Side-chain replacements in a nanobody against a DUF3006 protein

The target was a DUF3006 domain-containing protein from Oscillospiraceae.

Target sequence: MRQLIVDRFDGKYAICEDKEQKYFAIETSELPSGVGEGSVLTITSEGELLLDEAETQARRERIAAKQRRAFRQ

Starting nanobody, numbered sequentially along the chain: QVQLQESGGGLVQPGGSLRLSCAASGFTFSNWGMGWFRQAPGKEREFVAASNRRRGTTNYADSVKGRFTISTDNAKNTVYLQMNSLNSGDTAVYYCAAGPSVFLRRNSPSGYLYWGQGTQVTVSS

Modelled complex:
């Protein structure tokens, strides 16, 4: 399955990034509920977008861990 | 794993017709937008036609309206481009593309995630 990360919101649009740093625009009304900046979305074989809450949280924890290491140094 | 494979290209005389096919695997068409693009030597890849089954829309470049028709066969997971009244300006490599229906910019390559390898169409007397 392909993944996107929500980079930012711009008016009625979410700007999302894939692993190759390509950007895609999606109307916010088409997003699953609970999506915010930094959310990880999975694209199903049927073309639906799902919020990947486990990967979203895992990504947030990785970022927080890197910040804690940087502050201690 | 999504794959797209174009076929049906070839050499045709002006005024003739061709039907291009794009067989898709690794997804179903229900929430995917499909598009056709073309690229002539030394030119940018340009939009030809798009179909979005979720939104119930089709769009065509002005240069092909009335001559080209996009269609799908969901049972075969195949999208088609019927090209009639061909002229020399239609000579190009034709690419099939796919992206989720919710992506914007259907008339731009940036609206699509997956691309086929292309099939050559040559219109010559």
């Amino acid at each position: 399955m392909r993944q996107l990360i929500v980079d930012r919101f711009d008016g009625k649009y979410a700007i999302c990034e894939d692993k190759e740093q390509k950007y895609f625009a999606i109307e916010t009304s088409e997003l699953p509920s609970g999506v915010g900046e930094g959310s990880v979305l999975t694209i199903t074989s049927e073309g639906e977008l799902l919020l990947d809450e486990a990967e979203t949280q895992a990504r947030r924890e990785r970022i927080a861990a890197k910040q804690r290491r940087a502050f201690r140094q | 794993q999504v794959q797209l494979q174009e076929s049906g290209g070839g050499l045709v005389q002006p005024g003739g017709s061709l039907r291009l096919s794009c067989a898709a695997s690794g997804f179903t068409f229900s929430n995917w937008g499909m598009g056709w693009f073309r690229q002539a030597p030394g030119k940018e890849r340009e939009f030809v036609a798009a179909s979005n089954r979720r939104r119930g829309t089709t769009n065509y470049a002005d240069s092909v309206k009335g001559r080209f028709t996009i269609s799908t066969d969901n049972a075969k997971n195949t999208v088609y481009l019927q090209m009639n009244s061909l002229n020399s300006g239609d000579t190009a490599v034709y690419y099939c593309a796919a992206g989720p229906s919710v992506f914007l910019r259907r008339n731009s390559p940036s609206g699509y995630l997956y691309w086929g390898q292309g099939t050559q169409v040559t219109v010559s007397s």

Every structure and outcome described here came from a model's prediction, and none from an experiment.

1. The first step combined N31F in CDR1 with Y114Q in CDR3. In the starting design, which served as the first parent, Asn31 hydrogen-bonded to the backbone of target Glu46 and lay against target Gly47, while Tyr114 only grazed target Arg2. For this variant, the predicted affinity declined. It could not be placed reliably on the target. A phenyl ring may have suited the polar backbone less well than an amide did, but the two replacements were not tested apart.

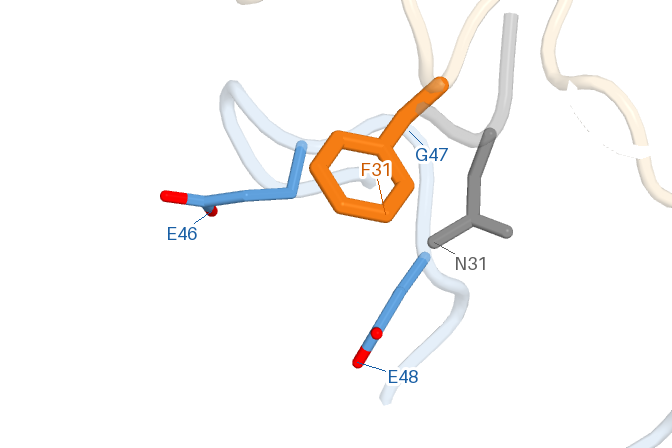
N31F beside target Glu46, Gly47 and Glu48, with the old side chain in gray, the new one in orange and target residues in blue. Only one of the repeated predictions is pictured each time, with dashes for its possible hydrogen bonds; the discussion ignores those that don't recur across predictions.

2. S30Q and Y114R changed two binder residues at the rim of the interface, where Ser30 brushed target Glu46 and Tyr114 brushed target Arg2. The variant was predicted to be affinity-lowering, and its position on the target was uncertain. Repulsion between the new arginine and target Arg2 was one possible cause, although such faint original contacts explained little.

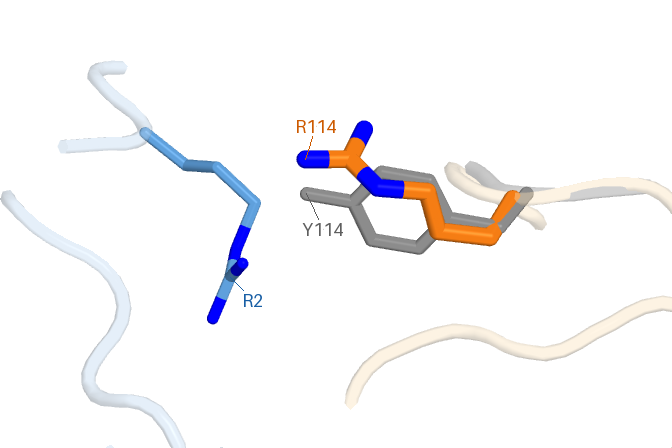
Y114R shown with target Arg2.

3. N31D and Y114W put an acid in place of the amide that bonded to the backbone of target Glu46, and a larger ring in place of the tyrosine near target Arg2. Introducing them lowered the binder's computed affinity. No dependable model of the complex emerged. Unlike asparagine, a charged aspartate cannot donate a side-chain hydrogen bond, and it may have been unwelcome near the target's glutamates. However, every variant so far had also lost Tyr114, so the cause remained open.

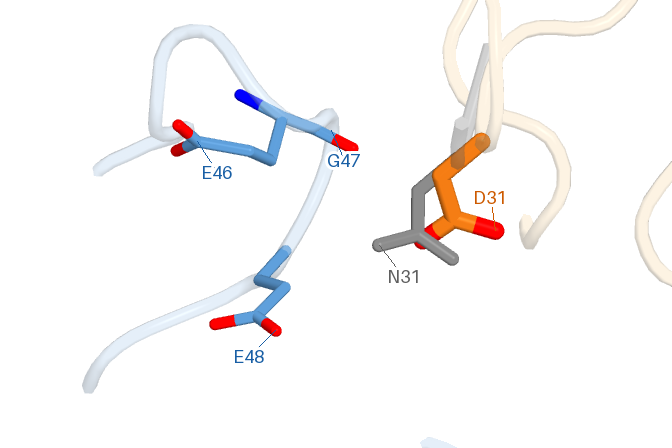
N31D beside target Glu46, Gly47 and Glu48.

4. L104F was paired with Y114N, both in CDR3. Binder Leu104 rested against target Tyr13, Ala25, Ile26 and Glu27, and its main chain hydrogen-bonded to that of Ala25; binder Tyr114 lay at the margin. With these replacements, the modelled complex weakened, and no clear binding arrangement was found. The rigid ring might have fitted poorly against the target strand, or the loss of Tyr114 might again have mattered.

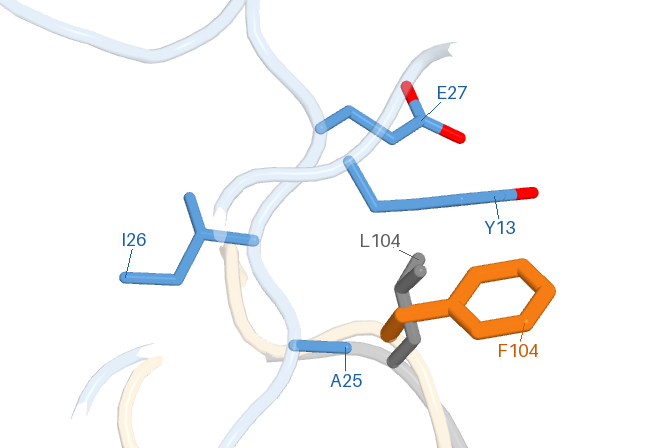
L104F with target Tyr13, Ala25, Ile26 and Glu27.

5. W32L shrank an aromatic residue in CDR1, and Y112F removed a hydroxyl in CDR3. Trp32 had covered target Ile43 and Gly47 and bonded to the backbone of target Ser45, whereas Tyr112 scarcely reached target Phe24. The predicted effect on binding was strongly unfavorable. The variant's contacts could not be assigned. Leucine lacks both the broad face and the hydrogen-bond donor of an indole, which made W32L the likelier cause, though an unproven one.

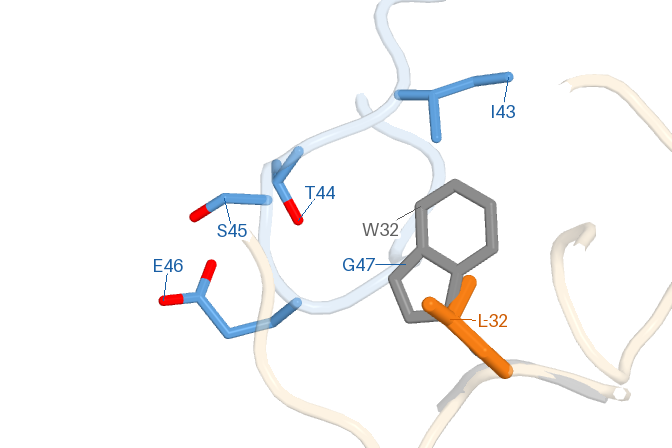
W32L beside the target segment from Ile43 to Gly47.

6. S110D and L113D added two carboxylates to CDR3. Ser110 had only skimmed target Tyr23 and Phe24, and Leu113 had leaned on that same Phe24. For this variant, the predicted affinity improved, and it became the parent. Asp110 formed a salt bridge with target Lys22 and a backbone hydrogen bond to target Arg2, while Asp113 paired with the charge of Arg2. Elsewhere, binder Phe103 gained contact with target Arg2 and Ile43, and binder Arg54 with target Glu30. In CDR1, Phe27 and Thr28 let go of target Ser45, and Trp32 left target Ile43. Matching the target's basic residues probably drove the gain, but neither aspartate could be credited alone.

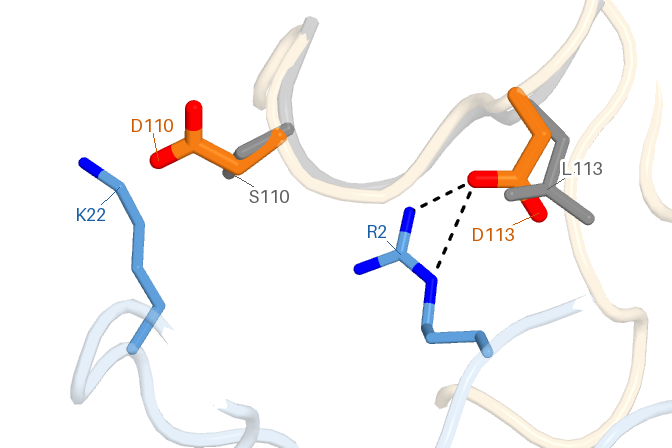
S110D and L113D with target Arg2 and Lys22, the earlier binder superimposed on the variant's pose.

7. R53W in CDR2 accompanied F103P in CDR3. Arg53 had no lasting contact with the target, while Phe103 sat among target Arg2, Leu4, Phe24, Ile26 and Ile43. The prediction classed the variant as sharply affinity-lowering and gave it no trustworthy placement. Proline would be expected to leave this largely hydrophobic patch uncovered and to constrain the loop's backbone, although an indirect effect of R53W could not be excluded.

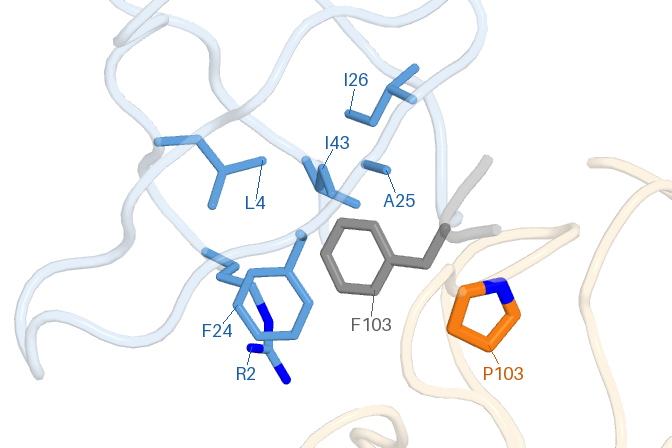
F103P superimposed on the parent's pose, with target Arg2, Leu4, Phe24, Ile26 and Ile43.

8. W32Y and D113E each kept the chemical class of the old residue. In the parent, Trp32 lay on target Glu46 and Gly47 and bonded to the Glu46 backbone, and Asp113 formed a salt bridge with target Arg2. Introducing the pair lowered the predicted affinity. Tyr32 kept the packing but bonded to the backbone of target Ser45 instead, and Glu113 kept the salt bridge. Binder Arg54 and Val102 both lost contact with target Glu30, suggesting that even conservative changes could shift how the binder sat.

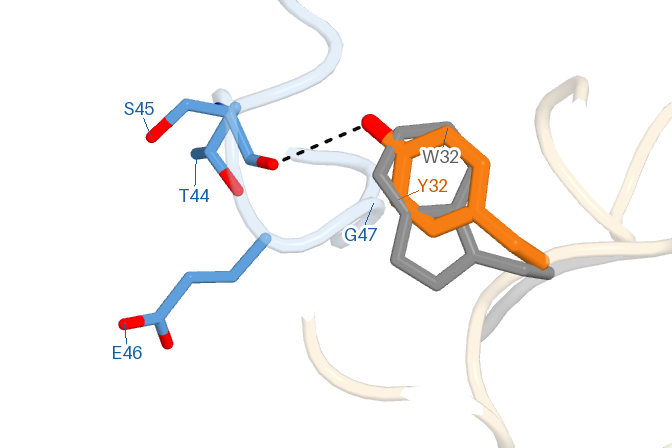
W32Y beside target Thr44, Ser45, Glu46 and Gly47.

9. L104Y was made alone. In this parent, Leu104 touched target Tyr13 and Ala25 and shared a main-chain hydrogen bond with Ala25. With tyrosine there, the complex was predicted to be about as stable as before, and the parent was retained. Tyr104 made the same contacts as leucine. The position evidently had room for a ring, which argued against bulk alone as the explanation for step 4.

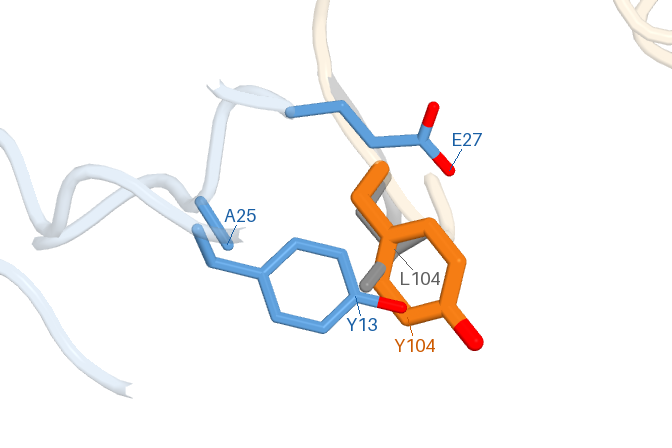
L104Y with target Tyr13, Ala25 and Glu27.

10. V102Y and L104V enlarged one CDR3 side chain and shortened another. Val102 had contacted target Ile26, Glu30 and Leu49, and Leu104 had contacted target Tyr13 and Ala25. The computed effect on binding was favorable, and both replacements were carried forward. Tyr102 kept the valine's partners, reached target Ile43 and hydrogen-bonded to the backbone of target Gly47. Val104 preserved the leucine's contacts, including the main-chain bond, and also touched target Ile26. The tyrosine's combination of packing and polar bonding offered a plausible explanation, but either replacement could have contributed.

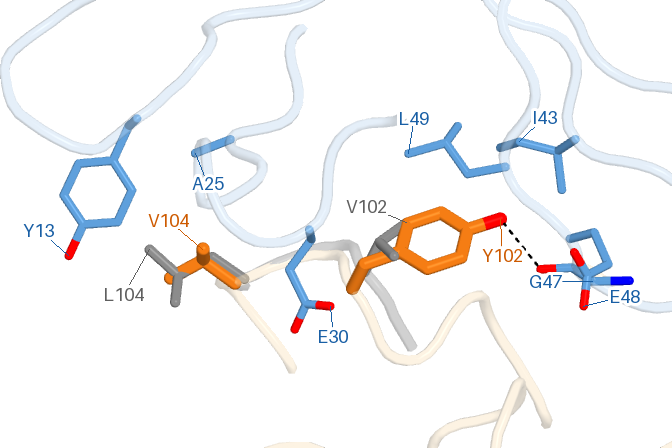
V102Y and L104V with target Tyr13, Ala25, Glu30, Ile43, Gly47 and Leu49.

11. P100L replaced the CDR3 proline that rested on target Ile43. For this variant, the predicted affinity fell steeply. Leu100 still touched Ile43 and also reached target Gly47, but binder Trp32 lost its packing against target Glu46, and binder Phe103 lost target Arg2 and Ile43. The compact, rigid proline probably held the loop in a shape that seated other residues well, so a local gain in contact came at their expense.

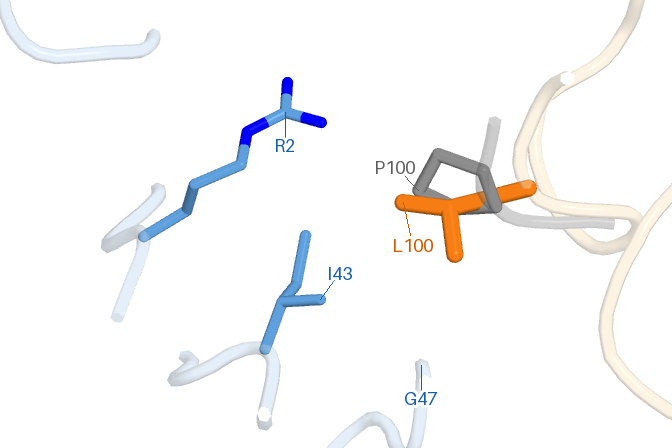
P100L with target Arg2, Ile43 and Gly47.

12. R54E reversed a charge in CDR2, and F103W enlarged a ring in CDR3. Arg54 had formed a salt bridge with target Glu30, and Phe103 had nestled against target Arg2, Leu4, Phe24, Ile26 and Ile43. The variant was predicted to be strongly affinity-lowering. Glu54 made no persistent contact, while Trp103 kept the hydrophobic partners but lost Arg2. Turning an attraction to Glu30 into a possible repulsion was a likely cost, and the larger indole may have added another.

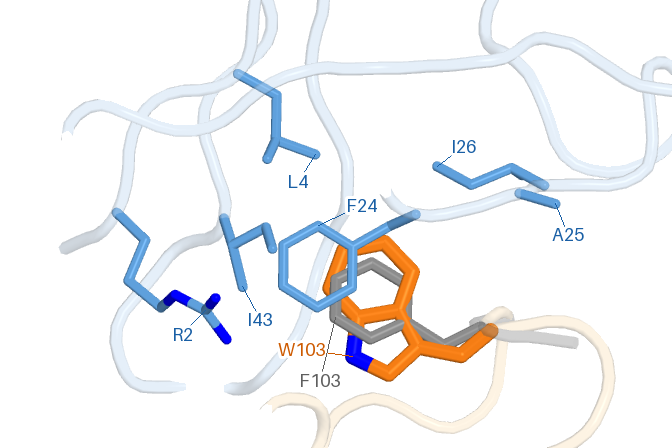
F103W among target Arg2, Leu4, Phe24, Ile26 and Ile43.

13. N31G removed the side chain of binder Asn31, which bonded to the backbone of target Glu46 and lay against target Gly47. Introducing glycine greatly lowered the modelled affinity. Gly31 hardly met either residue. Binder Tyr102 gained contact with target Glu48, but binder Arg55 lost target Glu27, and binder Asp110 lost its backbone bond to target Arg2. This single replacement isolated the importance of Asn31. Its amide probably anchored CDR1 to the target loop, and glycine may also have made CDR1 more flexible.

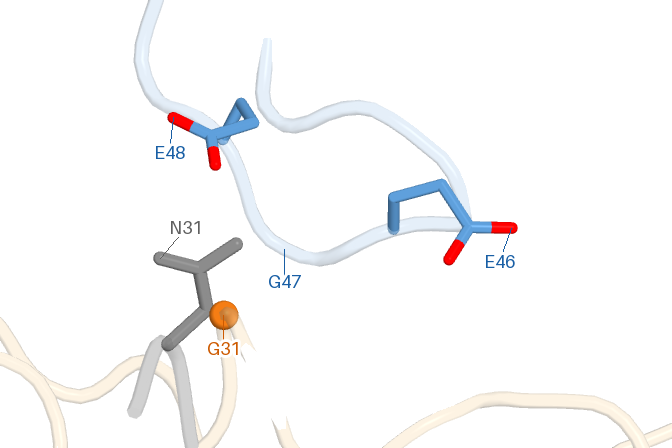
N31G beside target Glu46, Gly47 and Glu48.

14. Y102M and F103W altered the adjacent aromatic residues of CDR3. Tyr102 had touched target Ile26, Glu30, Ile43 and Leu49 and bonded to the Gly47 backbone, while Phe103 covered the neighboring patch around target Leu4 and Phe24. Owing to the pair, the predicted complex weakened greatly, and its geometry was left in doubt. Methionine could not reproduce the tyrosine's hydroxyl bond. Tryptophan at 103 had now appeared in two large losses, suggesting a poor fit, but in both it had a companion replacement.

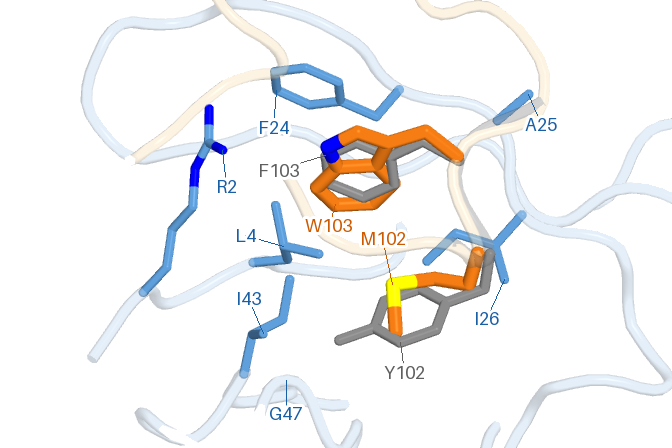
Y102M and F103W with target Arg2, Leu4, Phe24, Ile26, Ile43 and Gly47.

15. Y102W was combined with D110F. Binder Tyr102 linked the surface around target Ile26 and Leu49 to the Gly47 backbone. Binder Asp110 lay against target Lys22 and Phe24, formed a salt bridge with the lysine and bonded through its backbone to target Arg2. The expected effect on binding was strongly unfavorable, and no reliable structure was obtained. The variant lacked both the hydroxyl and the carboxylate, and added aromatic bulk apparently could not make up for them.

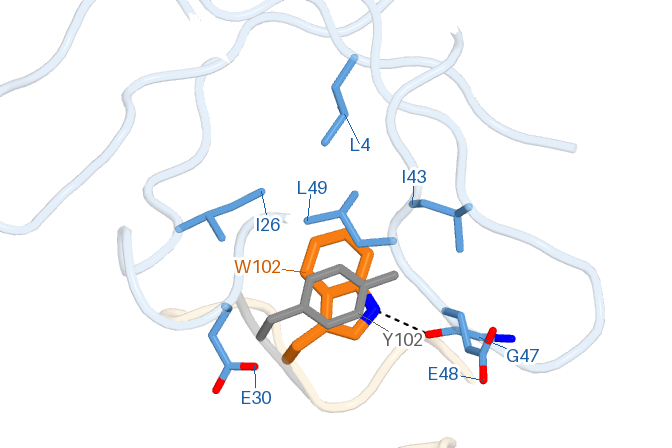
Y102W with target Leu4, Ile26, Glu30, Ile43, Gly47 and Leu49.

16. D110V and Y114F removed polar groups from CDR3. Asp110 was the charged partner of target Lys22, and Tyr114 now lightly touched target Ser45. For this variant, the computed affinity declined. Val110 still rested on target Lys22 and Phe24, but the salt bridge and the backbone bond to target Arg2 were gone, and Phe114 had no consistent contact. Together with steps 6 and 15, this suggested that charge mattered at position 110, although none of these steps changed it alone.

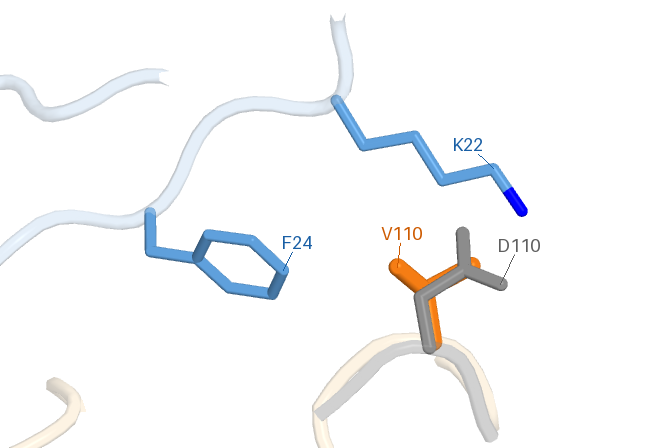
D110V with target Lys22 and Phe24.

17. D113F exchanged an acid for an aromatic ring. Binder Asp113 had lain against target Arg2 and formed a salt bridge with it. The variant was predicted to be affinity-enhancing and became the parent. Phe113 contacted both target Arg2 and Ile43, while binder Phe103 lost its contact with Arg2 and binder Asp110 lost its backbone bond to it. An arginine side chain offers a surface for packing as well as a charge. Spanning Arg2 and Ile43, which leucine, aspartate and glutamate had not done here, was apparently worth more than the salt bridge.

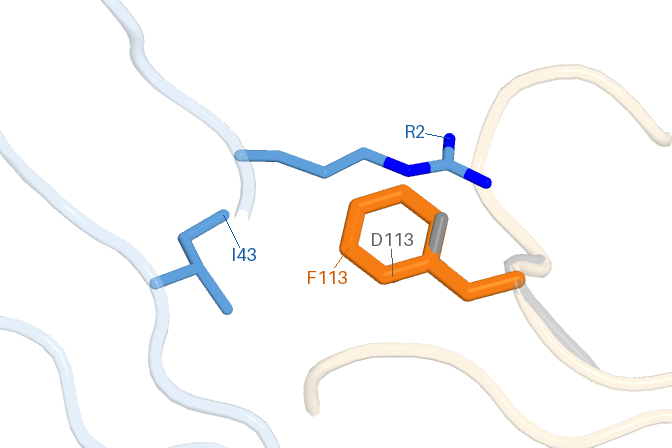
D113F with target Arg2 and Ile43.

18. N31H was paired with F113D. In the parent, Asn31 bonded to the backbone of target Glu46 and touched target Gly47, and Phe113 spanned target Arg2 and Ile43. Introducing the pair lowered the predicted affinity. His31 lay against target Gly47 and Glu48 without the hydrogen bond. Asp113 regained its salt bridge with Arg2, and binder Phe103 and Asp110 recovered their contacts with that arginine. Undoing step 17 could by itself have explained the decline, so the histidine's share was unknown.

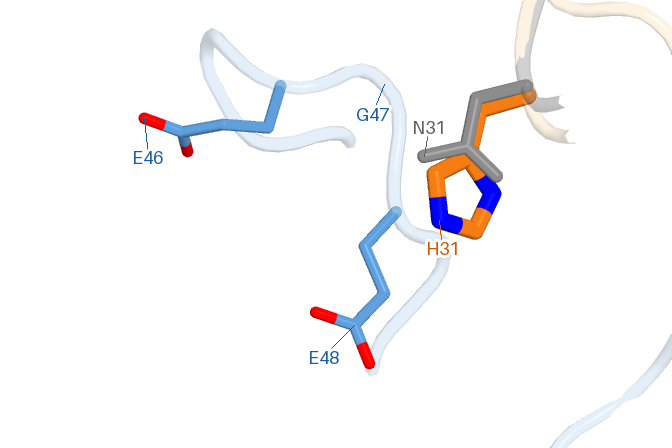
N31H beside target Glu46, Gly47 and Glu48.

The best design overall came from step 17. It differed from the start by V102Y, L104V, S110D and L113F, was predicted to bind far better, and had a confidently modelled interface.

Final sequence: QVQLQESGGGLVQPGGSLRLSCAASGFTFSNWGMGWFRQAPGKEREFVAASNRRRGTTNYADSVKGRFTISTDNAKNTVYLQMNSLNSGDTAVYYCAAGPSYFVRRNSPDGYFYWGQGTQVTVSS

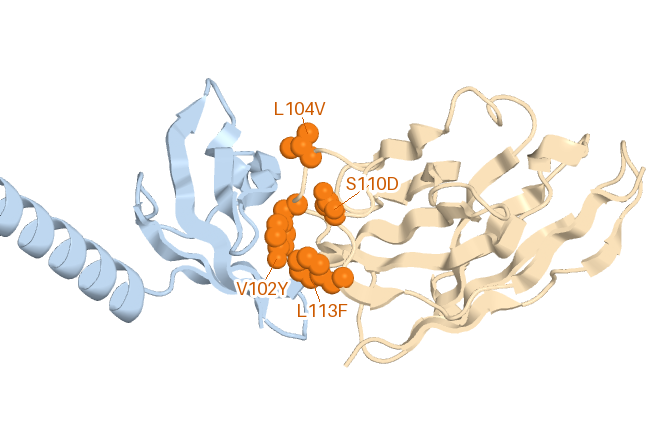
The whole final complex, with the target in pale blue, the binder in pale orange and the side chains that differ from the start as orange spheres.

Against this target, the predictions favored a hydrophobic CDR3 laid across target Leu4, Phe24, Ile26, Ile43 and Leu49. In the binder, that meant phenylalanine at 103, proline at 100, a tyrosine at 102 able to bond to the target's Gly47 backbone, and a phenylalanine at 113 covering target Arg2 and Ile43. Binder position 104 was more tolerant, keeping its main-chain bond to target Ala25 with leucine, tyrosine or valine. Around this core, the predictions favored binder Asn31 and Trp32 bonding to the backbone of target Glu46, binder Arg54 and Arg55 facing the acidic patch of target Glu27 and Glu30, and binder Asp110 facing target Lys22.

The clearest replacements to avoid were P100L and N31G, each of which alone caused a large predicted loss. On the weaker evidence of paired replacements, the predictions also disfavored exchanging binder Trp32, Tyr102, Phe103 or Tyr114, reversing the charge at position 54, and putting a hydrophobic side chain at 110.